How does an antibody grip a surface where arginine and lysine lie among acidic groups, aromatic rings and exposed backbone? Every polar group it covers gives up water and needs a new partner. This site on PNG1, an N-glycanase from the Fusarium fujikuroi species complex, poses that problem.

Target sequence: MPFSRILSFQDDKWNNPEDSIGTFIGFLRGGRYRCWEAVGPARLAFSELSPDIKNCLETSNIPPADIVSWSIYMVGHTEENAAPEILICSTDSKTRKKLRKLIRDSKIMDKYPGIGLGDVSALPDRPVIRELP

Starting antibody Fv: VH: EVQLVESGGGLVQPGRSLRLSCTTSGFIFRYYDISWFRQAPGKGLEWVGFIGKRNRRATAEYAAFVKGRFTISRDDSRSIAYLQMTSLKPEDTAVYYCSRQLWSEREYKYWGQGTLVTVSS VL: DILMTQTPLSLSVTPGQPASISCKSSQSLMYDDDSNSLYWYLQKPGQSPQLLIYEASDRASGVPERFSGSGSGTDFTLKIRRVEAEDVGVYYCMQNLRLPDTFGQGTKVEIK

Co-folded model of the target and the binder:
């Protein structure tokens, strides 16, 4: 039985995006989508998922020279249809798409099936981050 | 398996109303935007509008030709999207399709087989 | 609205020969550095549209290698290296960078 078919066994925490919508950050996809800070239930879910994502990436074969970051946001056309999304960020398109697939295949995201997984060249709430110590 | 099935088409007179249904299965419906498309006989594809995910405050957007005549809605408990058409005109004659989309999976990969709406005197 | 213009509108091809379809948009479809919000669909006679190419150049699952997409910004091309009988139908380009989503007029491909 695929994990996607087991989704009926988990609580649905994303029916009320107001509980997770924070401050407006800006736009994604050339203005097609609006992006907000993720707070409340989405932020708590991220605190559980982020260590698993980190472990997944650290045990991968992806070269360590690539700078990768990730965070959770609320993304949608309006506040009313915004949903939580983890964005994998790398300036190298090949790297971020490979990592997104790796995380998806690991089934880490199945713990919170309402949280999406996307990739971007820069995180929407941060200027270009060259390296972190 | 992901499925979308359109229904509710038929022959109607100009000025009348018709509601189309997009019945879905094989995925968690409420996480997806649902778009409606149409194709007049012998013509190309045309986007009609979409309904965003979330059933309580879901927002719909429409193509300009709709001009307030169509309303897209969704029932997440039944995994069905609707296209309510009013003040139908002969130029609304088309096969109507639905498809799903996510922000992170941007293509319209899955389509139903379509339902024909004929608006004729 | 972003206008999508396809050329040619009709194409008659001898089996085994190449085919090329152009799609031009009235505005750039580029987003996020190097990505383009441009998609190609094939609608075979009597069927629903099927996705061939996403993001200008990536083949969808199950699409034969003879199909390729290229281009960026406002100019895009779909190529069929060697046309086969099952490739008959109408090809559409589509953008979904900005609402409303818009399609090209379609290119009907027939076997000669």
């Amino acid at each position: 039985m695929p994990f996607s078919r087991i989704l009926s066994f988990q609580d649905d925490k994303w029916n009320n995006p107001e509980d997770s919508i924070g401050t407006f950050i800006g736009f994604l996809r050339g203005g097609r989508y609006r992006c907000w800070e993720a707070v409340g239930p989405a932020r708590l879910a991220f605190s559980e998922l982020s260590p698993d994502i980190k472990n997944c990436l650290e045990t991968s074969n992806i070269p360590p020279a690539d700078i990768v970051s990730w965070s959770i946001y609320m993304v949608g056309h309006t506040e009313e249809n915004a949903a939580p999304e983890i964005l994998i960020c790398s300036t190298d398109s090949k790297t971020r798409k490979k990592l997104r697939k790796l995380i998806r295949d690991s089934k880490i995201m199945d713990k919170y099936p309402g949280i999406g997984l996307g990739d971007v060249s820069a995180l929407p709430d941060r200027p270009v981050i060259r390296e972190l110590p | 398996e992901v499925q979308l099935v359109e229904s509710g088409g038929g022959l109607v007179q100009p000025g009348r109303s018709l509601r189309l249904s997009c019945t879905t299965s094989g995925f968690i419906f409420r996480y997806y935007d649902i778009s409606w498309f149409r194709q007049a006989p012998g013509k190309g594809l045309e986007w009609v509008g979409f309904i965003g995910k979330r059933n309580r405050r879901a927002t719909a957007e429409y193509a300009a030709f709709v001009k307030g005549r169509f309303t897209i809605s969704r029932d997440d408990s039944r995994s069905i999207a609707y296209l309510q058409m009013t003040s139908l005109k002969p130029e609304d004659t088309a096969v109507y399709y639905c498809s799903r989309q996510l922000w992170s999976e941007r293509e319209y990969k899955y389509w139903g087989q379509g339902t024909l709406v004929t608006v004729s005197s | 609205d972003i206008l999508m213009t396809q050329t040619p509108l009709s194409l008659s091809v001898t089996p085994g020969q190449p085919a090329s379809i152009s799609c031009k948009s009235s505005q750039s479809l580029m987003y996020d550095d190097d990505s383009n919000s441009l998609y190609w669909y094939l609608q075979k006679p009597g069927q629903s549209p099927q996705l061939l190419i996403y993001e200008a150049s990536d083949r969808a699952s199950g699409v034969p290698e003879r199909f390729s997409g290229s281009g960026s910004g406002t100019d895009f091309t779909l190529k069929i290296r060697r046309v086969e009988a099952e490739d008959v139908g109408v090809y559409y380009c589509m953008q979904n960078l900005r609402l409303p989503d818009t399609f090209g007029q379609g290119t009907k491909v027939e076997i000669k």

All structures and binding effects here are computed rather than measured. Numbering is sequential along each chain. Antibody residues are marked VH or VL, and all others belong to the target. Each variant is built on and compared with the parent sequence, the best design so far.

Problem: What does VL L97W, in CDR-L3, do?

Solution: Predicted binding is about the same, so leucine stays. Leucine only grazes target Arg29, Gly30 and Arg32, whereas the broad tryptophan ring rests against Arg29 and Gly30. Closer contact does not by itself guarantee a gain.

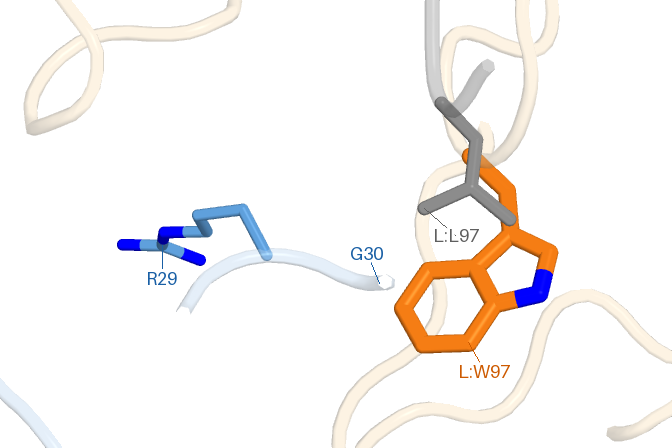
VL L97W near Arg29 and Gly30, with the old side chain gray, the new one orange and target residues blue. These views use one predicted model apiece and draw its polar contacts as dashes; some don't hold up in repeat predictions, and the text doesn't count them.

Problem: How does VL L99I, in the same loop, fare?

Solution: It leaves predicted binding essentially unchanged and is not kept. Both isomers merely brush target Arg32, so moving the branch probably alters little that the target meets.

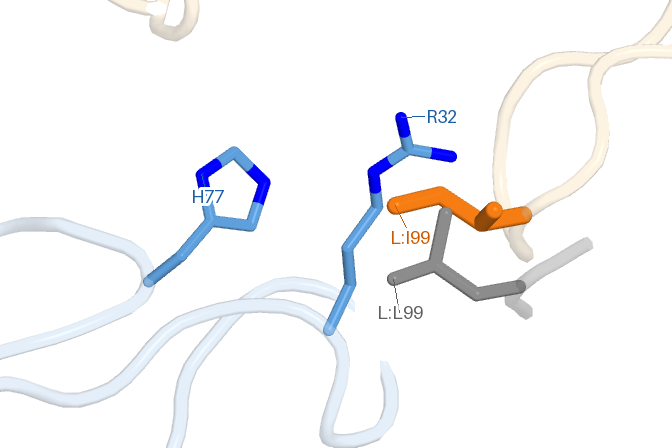
VL L99I beside target Arg32 and His77.

Problem: VH K53R exchanges one positive side chain for another in CDR-H2. What follows?

Solution: Predicted binding is stronger, and the mutation joins the parent sequence. Lysine and arginine both lie against target Ala83, so the local contacts do not explain the gain. Elsewhere, VL Ser35 acquires a hydrogen bond to target Arg96, which may contribute.

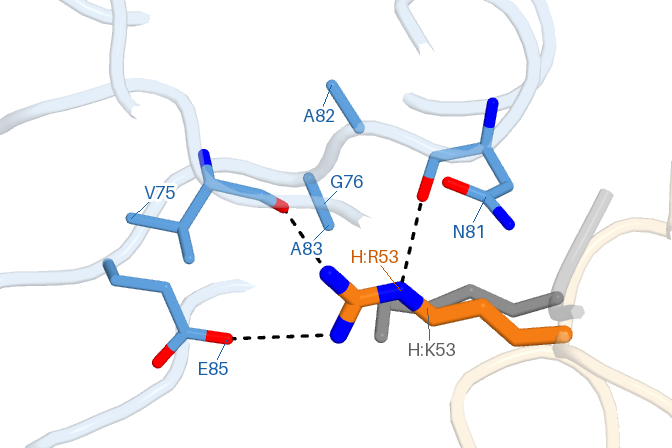
VH K53R among target Val75, Asn81, Ala83 and Glu85.

Problem: What happens with VH R30Y/VL L99E, in CDR-H1 and CDR-L3?

Solution: Predicted binding holds level, and neither mutation is retained. VH Arg30 forms salt bridges with target Asp11 and Asp12 and a hydrogen bond to Asn15; tyrosine trades these for contact with Phe9. VL Glu99 keeps leucine's contact with target Arg32 and adds a salt bridge. Losses and gains may cancel.

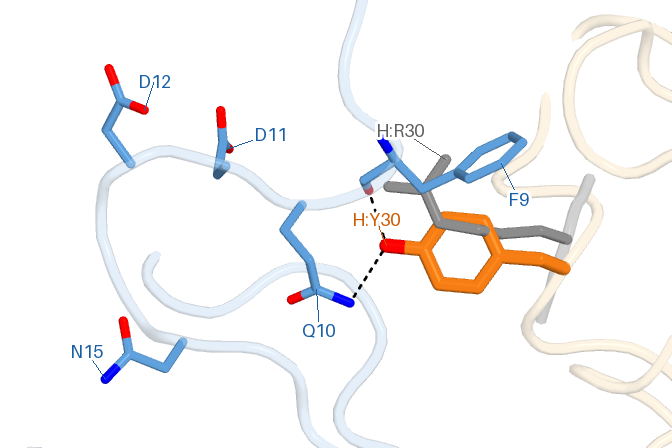
VH R30Y with target Phe9, Asp11, Asp12 and Asn15.

Problem: What is the effect of VH R106P/VL S35D, in CDR-H3 and CDR-L1?

Solution: The pair gives stronger predicted binding, and both are carried forward. VH Arg106 hydrogen-bonds to target Tyr33 but holds its positive charge near Arg29 and Arg32. Proline gives up the bond and the charge while still touching Arg29.

VL Asp35 replaces serine's hydrogen bond to target Arg96 with salt bridges to Arg96 and Lys97 and a hydrogen bond to Ser93. It also approaches the negative Asp119, and VL Asp58 loses its bridge to Lys97. Both mutations plausibly suit these basic patches, but their contributions cannot be separated.

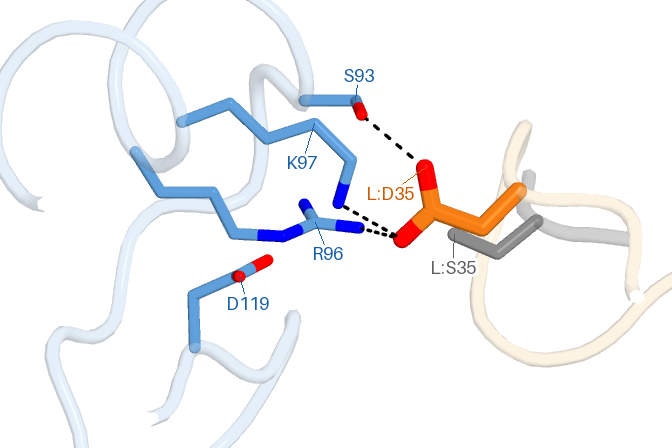
VL S35D with target Ser93, Arg96, Lys97 and Asp119.

Problem: VH T59S/VL Y39S shrinks side chains in CDR-H2 and CDR-L1. How does it compare?

Solution: Predicted binding is comparable, and the parent sequence stands. VH Thr59 sits against target Thr78, while serine only skims Thr78 and Asn81. At VL position 39, tyrosine's faint contact with target Arg29 disappears. These contacts seem to contribute little here.

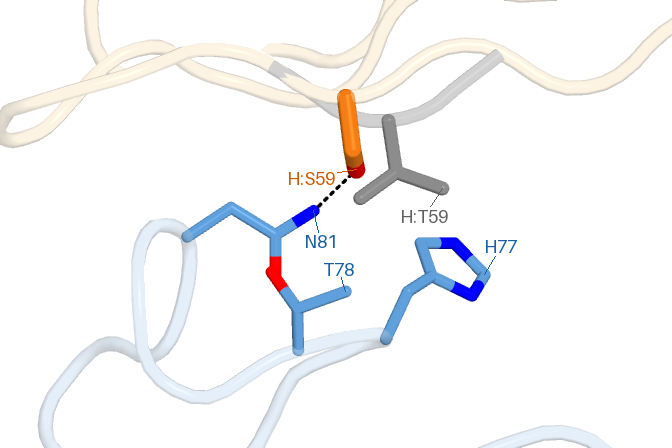
VH T59S near target His77, Thr78 and Asn81.

Problem: What comes of VH G52Y, which adds a ring to CDR-H2?

Solution: No clear change in predicted binding emerges, so glycine remains. Glycine scarcely reaches target His77 and Asn81. Tyrosine leans on His77, and VH Arg54 gains contacts with Trp14 and Asn81. However, VH Phe50, VH Arg53 and VH Asn55 lose contact with target His77, Ala83 and Pro17, respectively. The bulk appears simply to redistribute the loop's contacts.

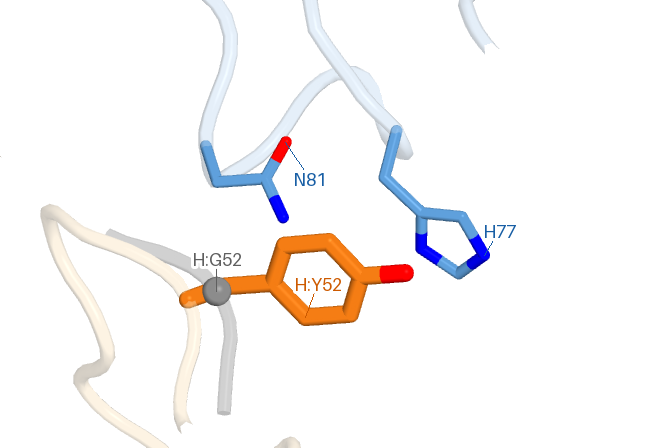
VH G52Y beside target His77 and Asn81.

Problem: What does VH W103N/VL D33V, in CDR-H3 and CDR-L1, do?

Solution: Predicted binding becomes stronger, and both mutations enter the parent sequence. VH Trp103 spreads over target Leu28, Arg29, Tyr33, Val75, Glu85, Leu87 and Gly118, hydrogen-bonding to Glu85. The smaller asparagine touches Tyr33 and bonds to the Val75 backbone. Meanwhile, VH Ser104 settles against Glu85 and Gly116, and VH Arg53 bonds to the Gly114 backbone.

VL Asp33 hardly meets target Thr91 and Ser121, whereas valine rests on Ser121 and bonds through its own backbone to Arg96. Closer seating of CDR-H3 or removal of a poorly paired charge could explain the gain; neither mutation is tested alone.

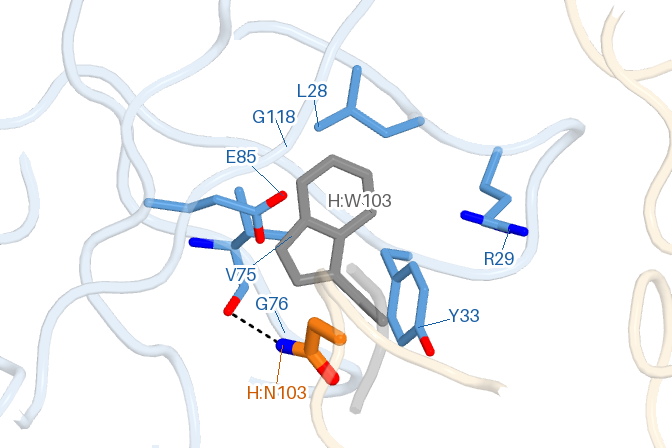
VH W103N among target Arg29, Tyr33, Val75 and Glu85.

Problem: How does VH R57G, in CDR-H2, turn out?

Solution: Predicted binding stays much the same, and arginine is retained. Its salt bridge to target Glu80 gives way to a hydrogen bond from the glycine backbone, and VH Asn55 gains a backbone-to-backbone bond with Glu80. These bonds may compensate for the lost charge pair.

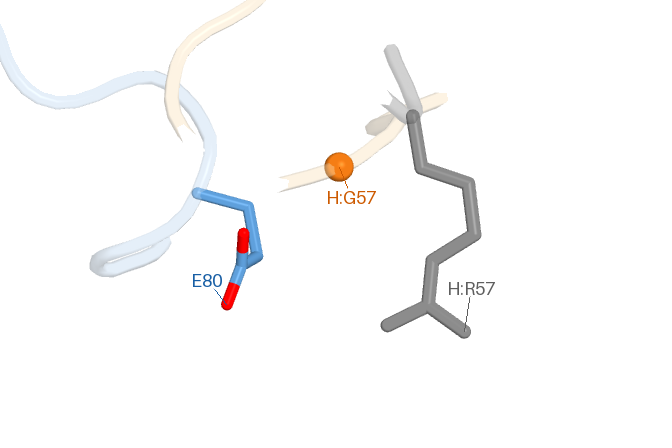
VH R57G beside target Glu80.

Problem: What results from VH G52L/E105H, in CDR-H2 and CDR-H3?

Solution: The variant roughly matches the parent sequence in predicted binding and is set aside. Leucine reaches target His77 and Asn81, where glycine only grazes Asn81. Histidine exchanges glutamate's salt bridge to target Arg104 for hydrogen bonds to Arg29 and Arg100, apparently without net benefit to the pair.

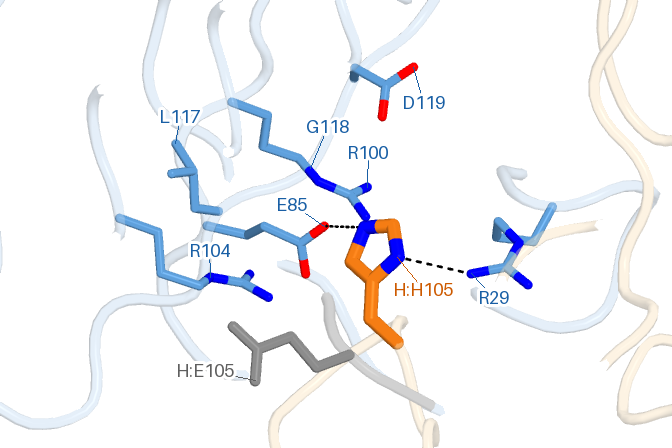
VH E105H with target Arg29, Arg100 and Arg104.

Problem: What about VH R57G/VL D58E, which also lengthens an acid in CDR-L2?

Solution: Predicted binding shows no real shift, so neither is adopted. Neither acid at VL position 58 engages the target steadily. Glycine loses the bridge to target Glu80 as VH Asn55 again gains its backbone bond there, and VH Arg30 loses its bridge to Asp12. New contacts with target Asn81 and Arg32 may help offset the losses.

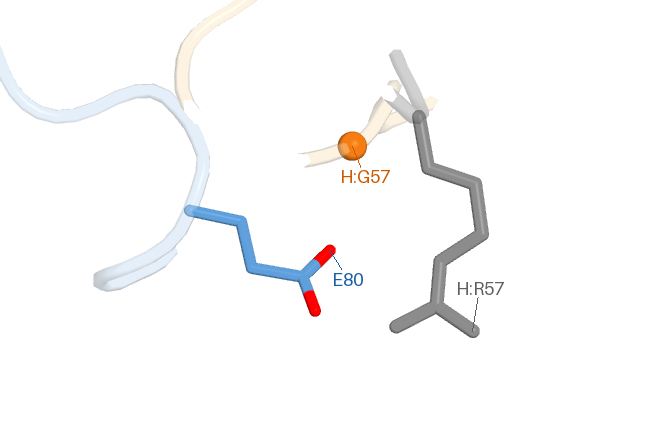
VH R57G and target Glu80.

Problem: What does VH E105H do alone?

Solution: Predicted binding is similar, and glutamate stays. The bridge to target Arg104 is replaced by hydrogen bonds to Glu85, Arg100 and the Leu117 backbone. Histidine can both donate and accept hydrogen bonds, which may let it find substitutes of similar worth.

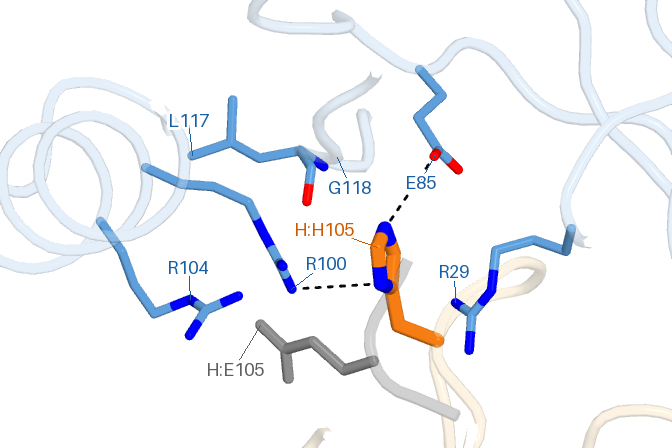
VH E105H among target Glu85, Arg100, Arg104 and Leu117.

Problem: How does VH E105H/VL N96G, spanning CDR-H3 and CDR-L3, behave?

Solution: With predicted binding about even, the parent sequence is kept. Histidine leaves target Arg104 and bonds to Arg29 and Arg100. VL Asn96 bonds to target Arg32 through its backbone, and glycine does likewise, suggesting that this side chain is dispensable.

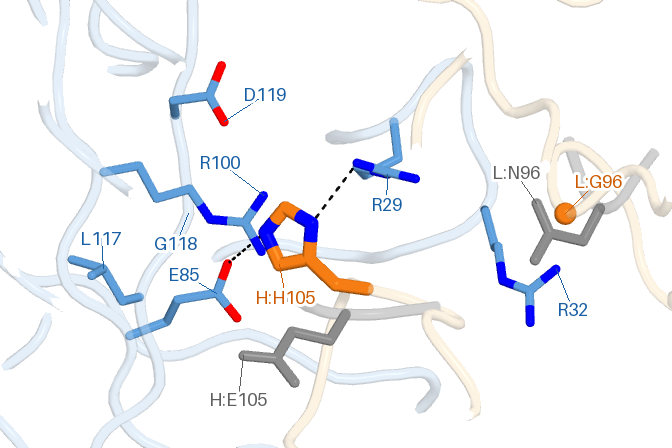
VH E105H/VL N96G with target Arg29, Arg32 and Arg100.

Problem: What follows from VL S37Y/E55Q, in CDR-L1 and CDR-L2?

Solution: Predicted binding is weaker, and the pair is dropped. Tyrosine presses against target Arg29, which serine only brushes. Neutral glutamine loses glutamate's salt bridge to that arginine and just grazes Lys97. VH Asn103 also shifts its hydrogen bond from the Val75 backbone to Glu85. Covering Arg29 while removing its countercharge is a plausible cause, though neither mutation is isolated.

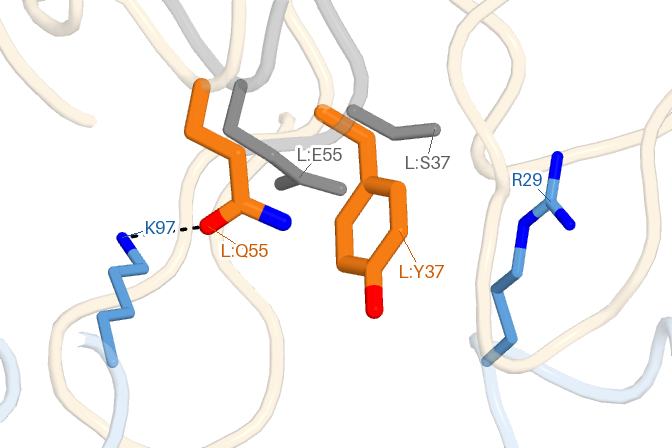
VL S37Y/E55Q near target Arg29 and Lys97.

The best design carries VH K53R/W103N/R106P and VL D33V/S35D, and its predicted binding is far stronger than that of the start, with a confidently modelled interface.

Final sequence: VH: EVQLVESGGGLVQPGRSLRLSCTTSGFIFRYYDISWFRQAPGKGLEWVGFIGRRNRRATAEYAAFVKGRFTISRDDSRSIAYLQMTSLKPEDTAVYYCSRQLNSEPEYKYWGQGTLVTVSS VL: DILMTQTPLSLSVTPGQPASISCKSSQSLMYDVDDNSLYWYLQKPGQSPQLLIYEASDRASGVPERFSGSGSGTDFTLKIRRVEAEDVGVYYCMQNLRLPDTFGQGTKVEIK

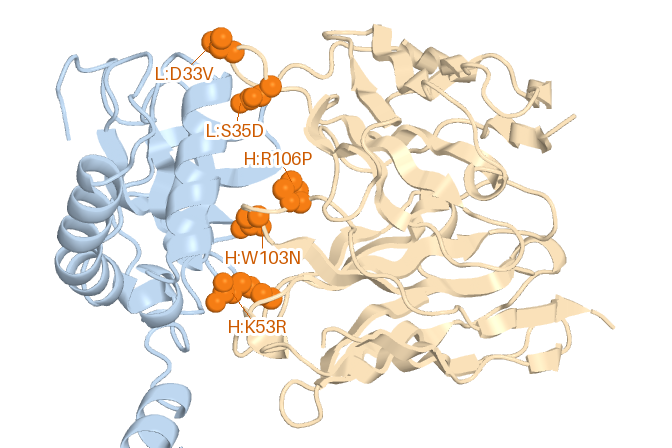
The final complex, with the target pale blue, the antibody pale orange and side chains that differ from the start as orange spheres.

The predictions favor acids facing the target's basic residues: VL Asp35 at Arg96 and Lys97, VL Glu55 at Arg29 and, though never varied, VL Asp101 at Arg32. They prefer arginine to lysine at VH position 53, near Ala83 and Gly114. On the evidence of paired mutations, they also favor a small polar residue at VH position 103 by the Val75 backbone, uncharged proline at VH position 106 by Arg29, and valine at VL position 33 by Ser121. VH position 105 accepts either glutamate or histidine.

They argue against placing positive charge beside target Arg29 and Arg32, and against crowding Arg29 while neutralizing its partner. Extra bulk at VH position 52 or VL position 97 adds local contact without strengthening predicted binding.